User: The target is calpastatin from Pseudomonadota, possibly a single domain of it.

Target sequence: MGDLRRFVEAQAPVYATALAELKAGHKQSHWMWFVFPQLKALGRSSMAQFYGLHDLIEAHSYWSHPVLGPRLKECVLAVLEVPSKTAHEIFGSPDDLKFCSCLTLFEQVSPDECFGVALERFYGGRRDEKTMALSEDRPTR

Starting binder: MKIEEMTLEELMAYQDEMLARFGFPTDKPFDPSLIDVLKPFLTPQEYKNYQYAAKIYEAINKKEWEQ

Modelled complex:
Amino acid sequence: MGDLRRFVEAQAPVYATALAELKAGHKQSHWMWFVFPQLKALGRSSMAQFYGLHDLIEAHSYWSHPVLGPRLKECVLAVLEVPSKTAHEIFGSPDDLKFCSCLTLFEQVSPDECFGVALERFYGGRRDEKTMALSEDRPTR
Amino acid sequence: MKIEEMTLEELMAYQDEMLARFGFPTDKPFDPSLIDVLKPFLTPQEYKNYQYAAKIYEAINKKEWEQ
């Protein structure tokens, strides 16, 4: 199980700014890795390795966290409230791909939450196939 | 070589070199989100160094997710 304090600490000085940018429909600063986490195996960079979630167990822990889970929901709902923009227009490249990966991961954690609605609106209901494949914990791999 | 011409591997190595030169900590990855929070406490040169580190970060971010 990873140390979720890394997310709380990273978010503390910048969360209000991140939420404001999402509500404005235009991400302008660099907070994607620790506001919309994705699986570690999707990247090779130091940020991907440090903030990447190891598996569905850690994703579930993130969602169940009394600060991190509510913040993730708040951020996804803020994005859903932005009228008439695509994910690319809101996040730019490549953060629009990270948003898809994050939504795909957390839909598996909590299928009845806002994640599927966001996937439908921004990605035509497509899921991130790499995340789907990697999120299966298969001991024989 | 220009940043935009580097491979992901070259950019990651360049990031390590420049972070060391600029005196950034090595126990955590470079955090570009802090530039505005830290600006009031930085000299002009420190701020330029932070901006350049953020430029390298952006290039890595783009290259990593292109494929």

Model: None of these binders has been made or tested; all structures and binding effects are predictions.

User: The binder's loop residue Pro29 rests against target Ser46, Met47 and Phe50. Is Pro29 to Gly an improvement?

Model: No, a predicted regression, with no reliable binding pose. Glycine probably gives up both the ring's nonpolar contact and its stiffening of the loop.

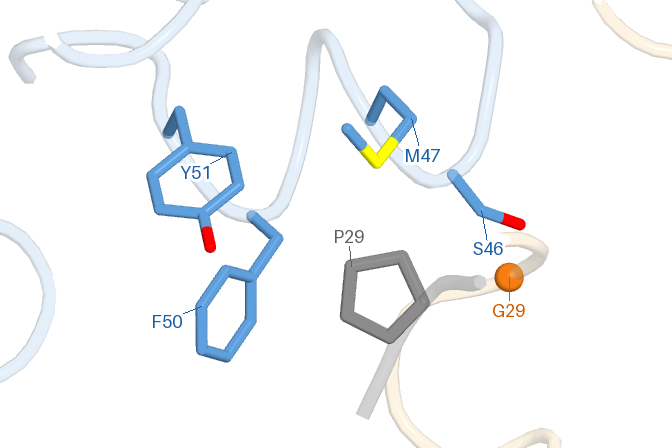
Pro29 to Gly near target Ser46, Met47 and Phe50, with the old side chain gray, the new orange and target residues blue. These views use one predicted model apiece and draw its polar contacts as dashes; the text goes by what most predictions agree on, which may be fewer bonds.

User: Binder Asn61, in the third helix, touches target Pro94 and hydrogen-bonds to Lys98. Would Asn61 to Tyr be a step backward?

Model: Yes, predicted binding worsens, and the pose becomes uncertain. The ring may be too bulky for this partly polar site.

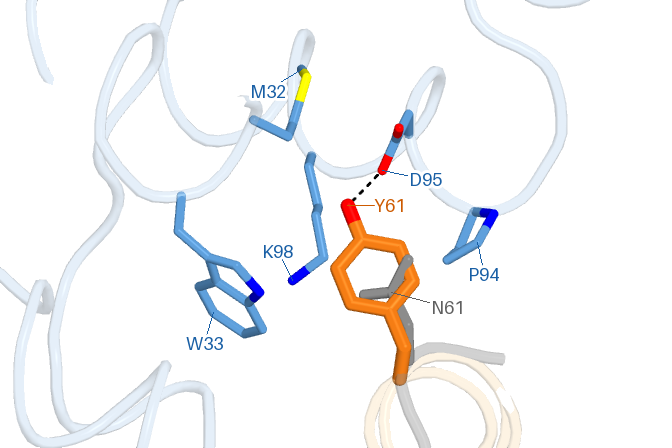
Asn61 to Tyr near target Trp33, Pro94, Asp95 and Lys98.

User: Binder Lys62 only grazes target Pro94. Is Lys62 to Arg a gain or a loss?

Model: Seemingly neither; a predicted wash, so Lys62 stays. Arginine keeps the charge and the same marginal contact.

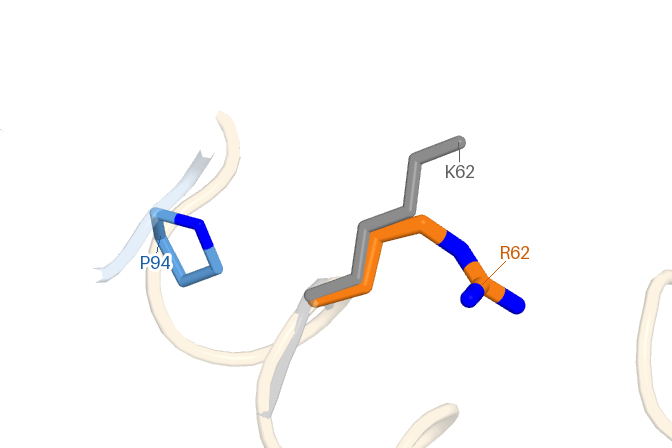
Lys62 to Arg beside target Pro94.

User: Binder Glu64, in the third helix, lies against target Gly43 and Ser45, hydrogen-bonding to the Arg44 and Ser45 backbone and the Ser45 side chain. Does Glu64 to Leu improve the fit?

Model: No, predicted binding worsens sharply, with no dependable pose. Leucine cannot accept hydrogen bonds, which likely leaves that target loop without a partner.

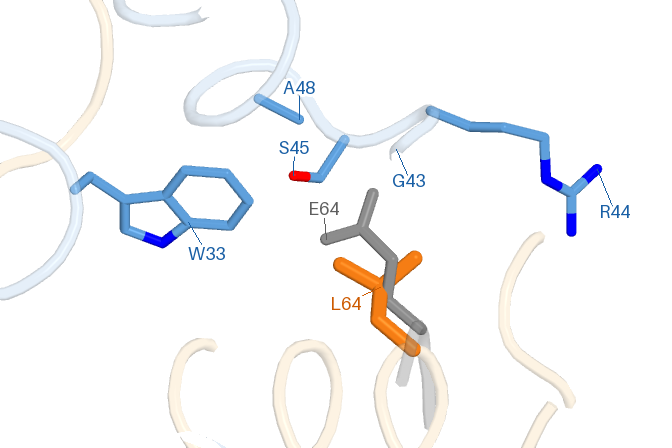
Glu64 to Leu, overlaid on the earlier pose, near target Gly43, Arg44 and Ser45.

User: In the binder's loop, Phe30 brushes target Met47, while Asp31 brushes His30 and Phe34. Tighter or looser after Phe30 to Pro and Asp31 to Leu?

Model: Looser, by prediction, with no clear placement. Such faint contacts don't explain it; either change might distort the loop.

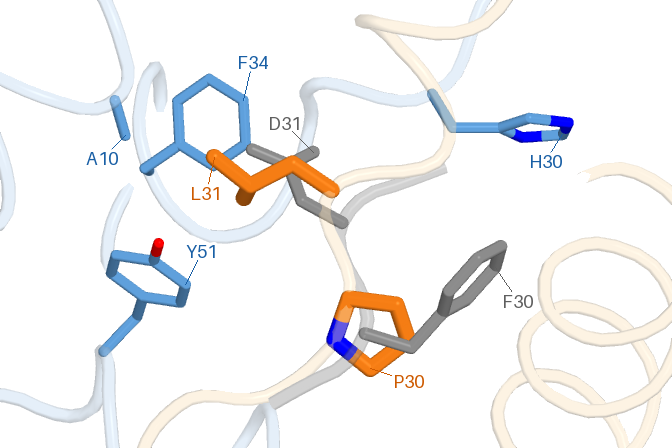
Phe30 to Pro and Asp31 to Leu near target His30, Phe34 and Tyr51.

User: Back to binder Glu64 and its hydrogen bonds with target Arg44 and Ser45. Is Glu64 to Asp an improvement?

Model: No, a predicted regression. Aspartate keeps those bonds, and binder Asn61 and Gln67 gain contacts with target Trp33 and Arg44, respectively. But Asn61 leaves target Pro94, and binder Trp65 leaves target Gln38. The shorter side chain may pull the helix out of position.

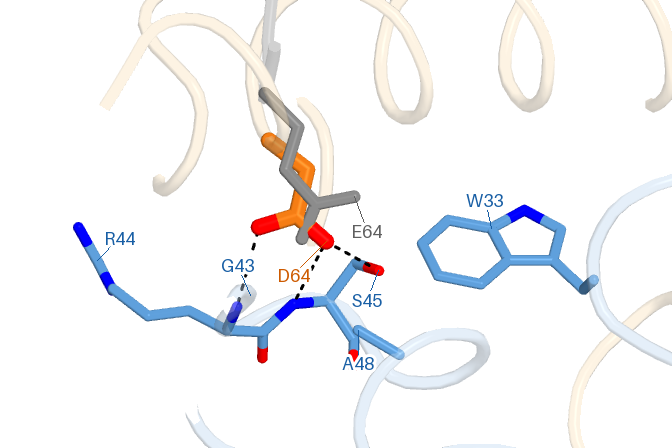
Glu64 to Asp near target Gly43, Arg44 and Ser45.

User: Binder Glu9, in the first helix, forms a salt bridge with target Arg44, and binder Pro29 meets target Ser46, Met47 and Phe50. Would Glu9 to Leu with Pro29 to Arg be a step backward?

Model: Yes, a large predicted one, with no reliable pose. Losing the charge pair or putting a long, charged side chain on a largely nonpolar patch could each be responsible.

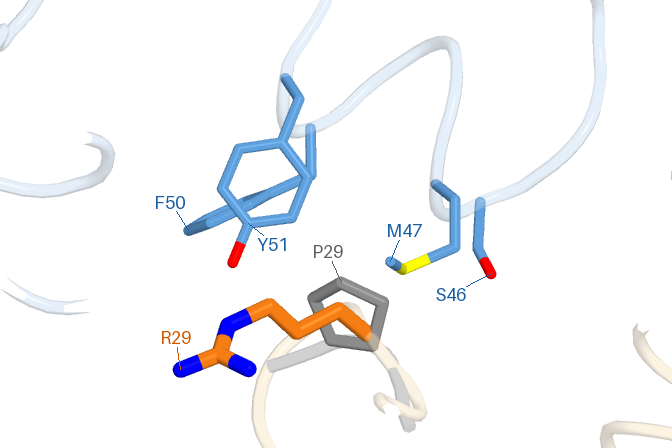
Pro29 to Arg near target Ser46, Met47 and Phe50.

User: Is Glu64 to Phe, at the binder position that bonds to target Arg44 and Ser45, a gain or a loss?

Model: Seemingly a heavy loss, and the prediction settles on no pose. Like leucine, phenylalanine offers nonpolar bulk where the target appears to need hydrogen-bond acceptors.

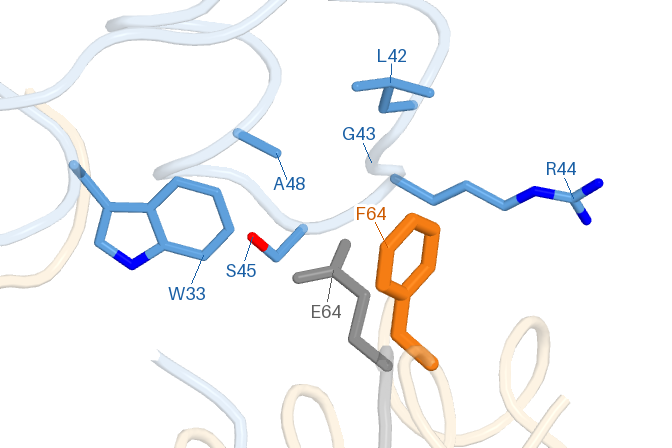
Glu64 to Phe near target Gly43, Arg44 and Ser45.

User: Binder Pro32, in the second helix, touches target His30. Binder Tyr57, in the third, contacts target His30, Trp33 and Met47, hydrogen-bonding to Trp33. Do Pro32 to Ala and Tyr57 to His improve the fit?

Model: Yes, predicted binding improves, and this variant becomes the current lead. Ala32 still touches target His30, His57 keeps only Met47, and binder Asn61 gains a hydrogen bond to target Asp95. The smaller residues may let the helices settle differently, but neither can be credited alone.

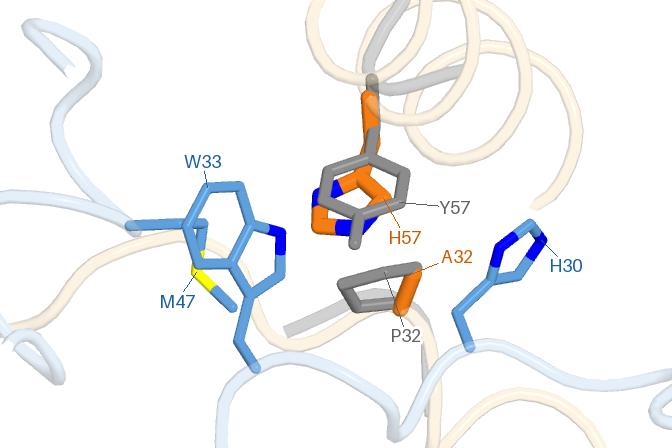
Pro32 to Ala and Tyr57 to His near target His30, Trp33 and Met47.

User: Binder Asn61 now touches target Pro94 and hydrogen-bonds to Asp95 and Lys98. Tighter or looser after Asn61 to Asp?

Model: Tighter, as predicted, so Asp61 joins the current lead. It forms a salt bridge with target Lys98, hydrogen-bonds to Trp33 and keeps Pro94, while binder Leu8 reaches target Arg44. Adding charge without bulk apparently outweighs repulsion from the target's nearby Asp95.

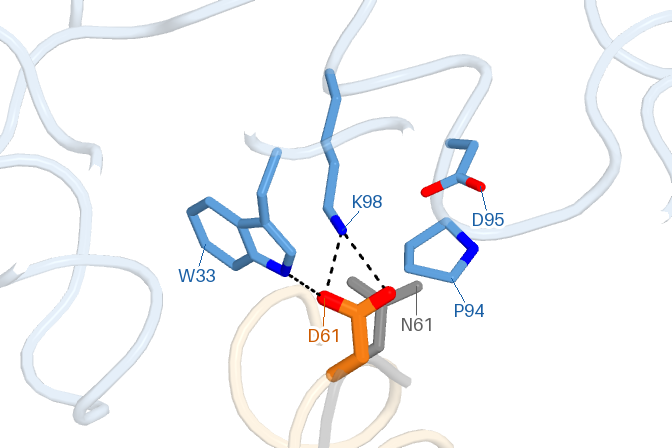
Asn61 to Asp near target Trp33, Pro94, Asp95 and Lys98.

User: Binder Glu9 lies against target Arg44 and pairs with its charge; binder Ala53 has no lasting target contact. Is Glu9 to Asp with Ala53 to Met an improvement?

Model: Yes, a predicted improvement, and both enter the current lead. Asp9 keeps the salt bridge without the packing, and Met53 makes no steady contact either. The contacts don't explain the gain or show which change supplies it.

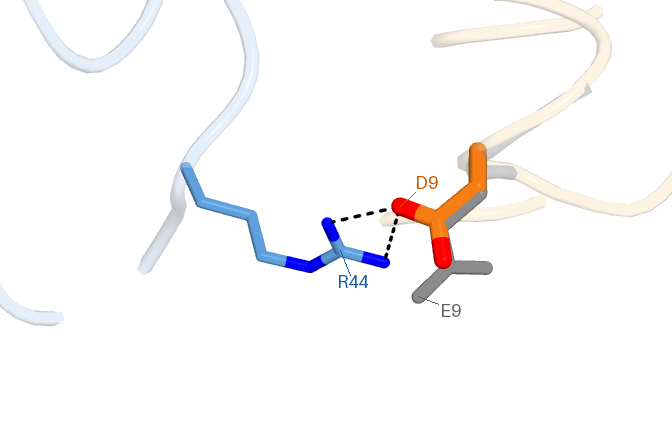
Glu9 to Asp beside target Arg44.

User: Binder Ile3, near the chain's start, makes no consistent target contact. Would Ile3 to Leu be a step backward?

Model: No, more like standing still in the predictions, so Ile3 stays. Leucine is similarly uninvolved, and a new backbone hydrogen bond between binder Gln67 and target Lys130 brings no evident benefit.

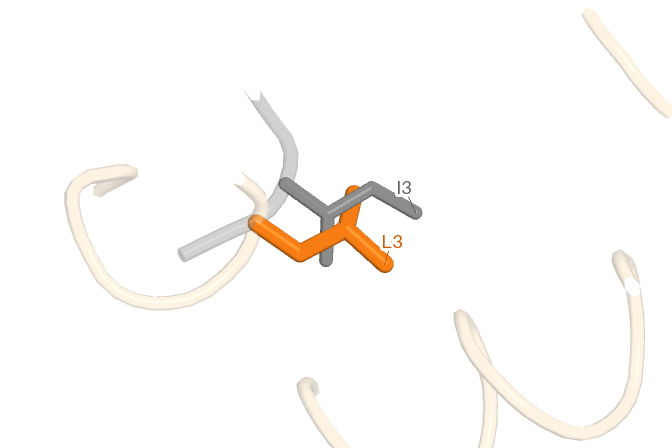
Ile3 to Leu, with no target residue close enough to draw.

User: Binder Asp61 engages target Trp33, Pro94 and Lys98, and binder Glu64 holds the target's Arg44 and Ser45. Is Asp61 to Glu with Glu64 to Lys a gain or a loss?

Model: Seemingly a large loss, with no trustworthy pose predicted. Lysine cannot accept the loop's hydrogen bonds and may be repelled by target Arg44. That fits the other results at position 64, though the longer Glu61 could contribute.

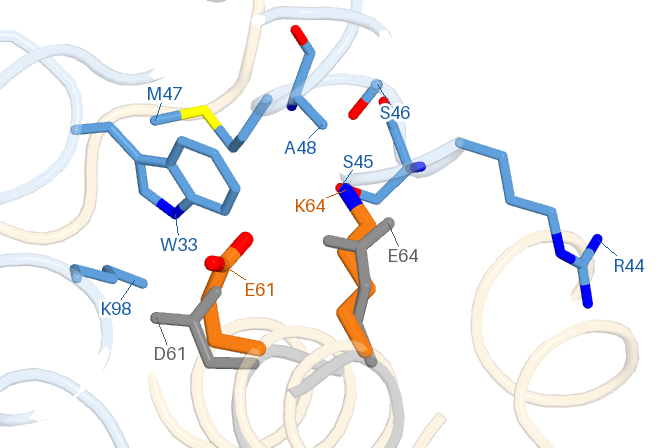
Asp61 to Glu and Glu64 to Lys, overlaid on the earlier pose, near target Trp33, Arg44, Ser45 and Lys98.

User: Binder Ser33, in the second helix, nestles against target Val14 and Phe34, with a backbone hydrogen bond to His30. Does Ser33 to Lys improve the fit?

Model: No, predicted binding worsens greatly. Lysine keeps target Val14 and Phe34 and reaches Ala10, but the backbone bond disappears. Binder Leu34 loses target Pro13, and binder His57 and Glu58 lose target His30. The long side chain probably wedges the surfaces apart.

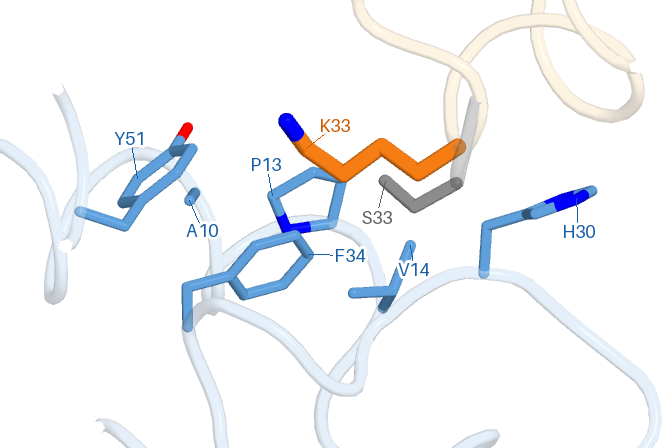
Ser33 to Lys near target Ala10, Val14, His30 and Phe34.

User: Binder Asp36 has no steady target contact, and binder His57 touches target His30 and Met47 in the current lead. Tighter or looser after Asp36 to Asn and His57 to Tyr?

Model: Neither, really, by prediction, so the current lead stands. Asn36 remains uninvolved. Tyr57 adds contact with target Trp33, but binder Ser33 loses its backbone bond to target His30, perhaps an even trade.

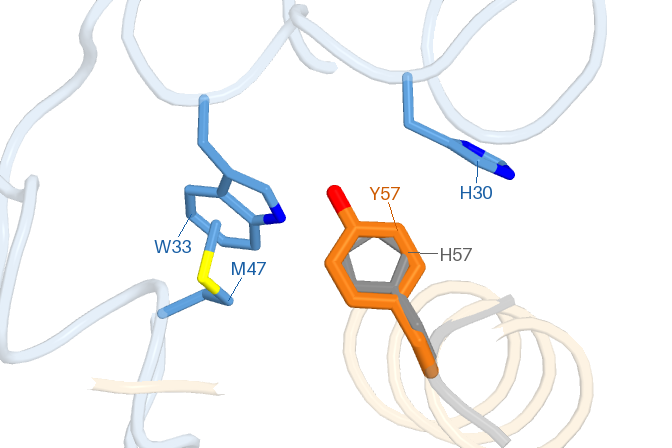
His57 to Tyr near target His30, Trp33 and Met47.

User: Binder Asp61 pairs with target Lys98, and binder Trp65 spreads across target Gln38, Pro94, Leu97, Lys98 and Ser101. Is Asp61 to Met with Trp65 to Asp an improvement?

Model: No, a severe predicted regression, with no reliable pose. The variant removes both a salt bridge and a broad aromatic surface; either loss could account for it.

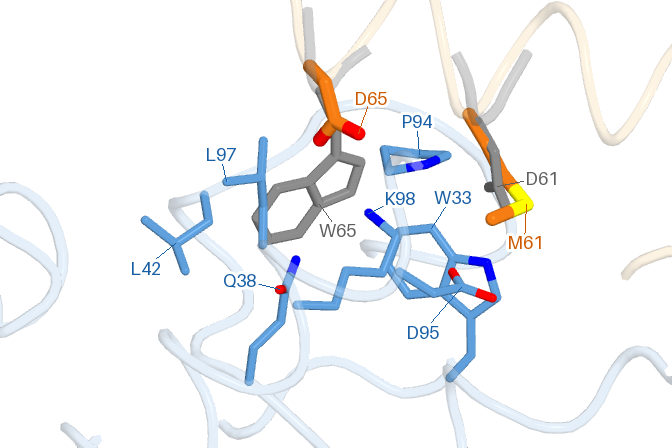
Asp61 to Met and Trp65 to Asp near target Trp33, Pro94, Leu97 and Lys98.

User: Which design is best overall, and what does this target want?

Model: The best carries Glu9 to Asp, Pro32 to Ala, Ala53 to Met, Tyr57 to His and Asn61 to Asp, and is predicted to bind far better than the start: MKIEEMTLDELMAYQDEMLARFGFPTDKPFDASLIDVLKPFLTPQEYKNYQYMAKIHEAIDKKEWEQ

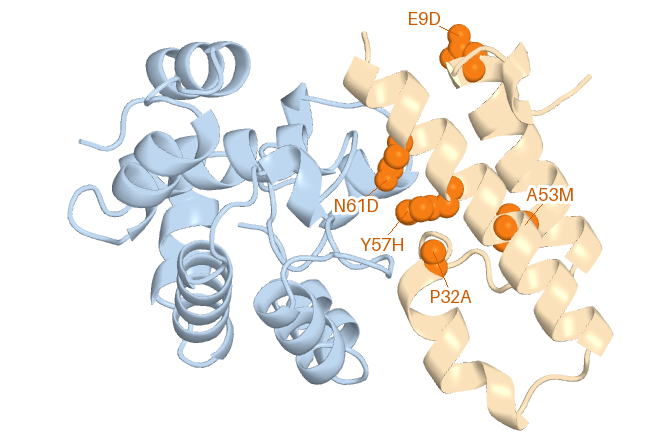
The final complex, with the target pale blue, the binder pale orange and changed side chains as orange spheres.

The predictions favor glutamate at binder position 64, long enough to hydrogen-bond comfortably with target Arg44 and Ser45, and aspartate at 61, between target Trp33 and Lys98. They favor a small residue at binder 33, against target Val14 and Phe34, and proline at 29, against target Met47 and Phe50. An acid at binder 9 facing target Arg44 and tryptophan at 65 over target Pro94 and Leu97 also look worth keeping, though neither is changed alone. Binder position 57 appears to accept histidine or tyrosine.

The changes to avoid, by these predictions, are nonpolar, shorter or probably positive side chains at binder 64, a bulky ring at 61, a long side chain at 33, and disruption of the loop from 29 to 31.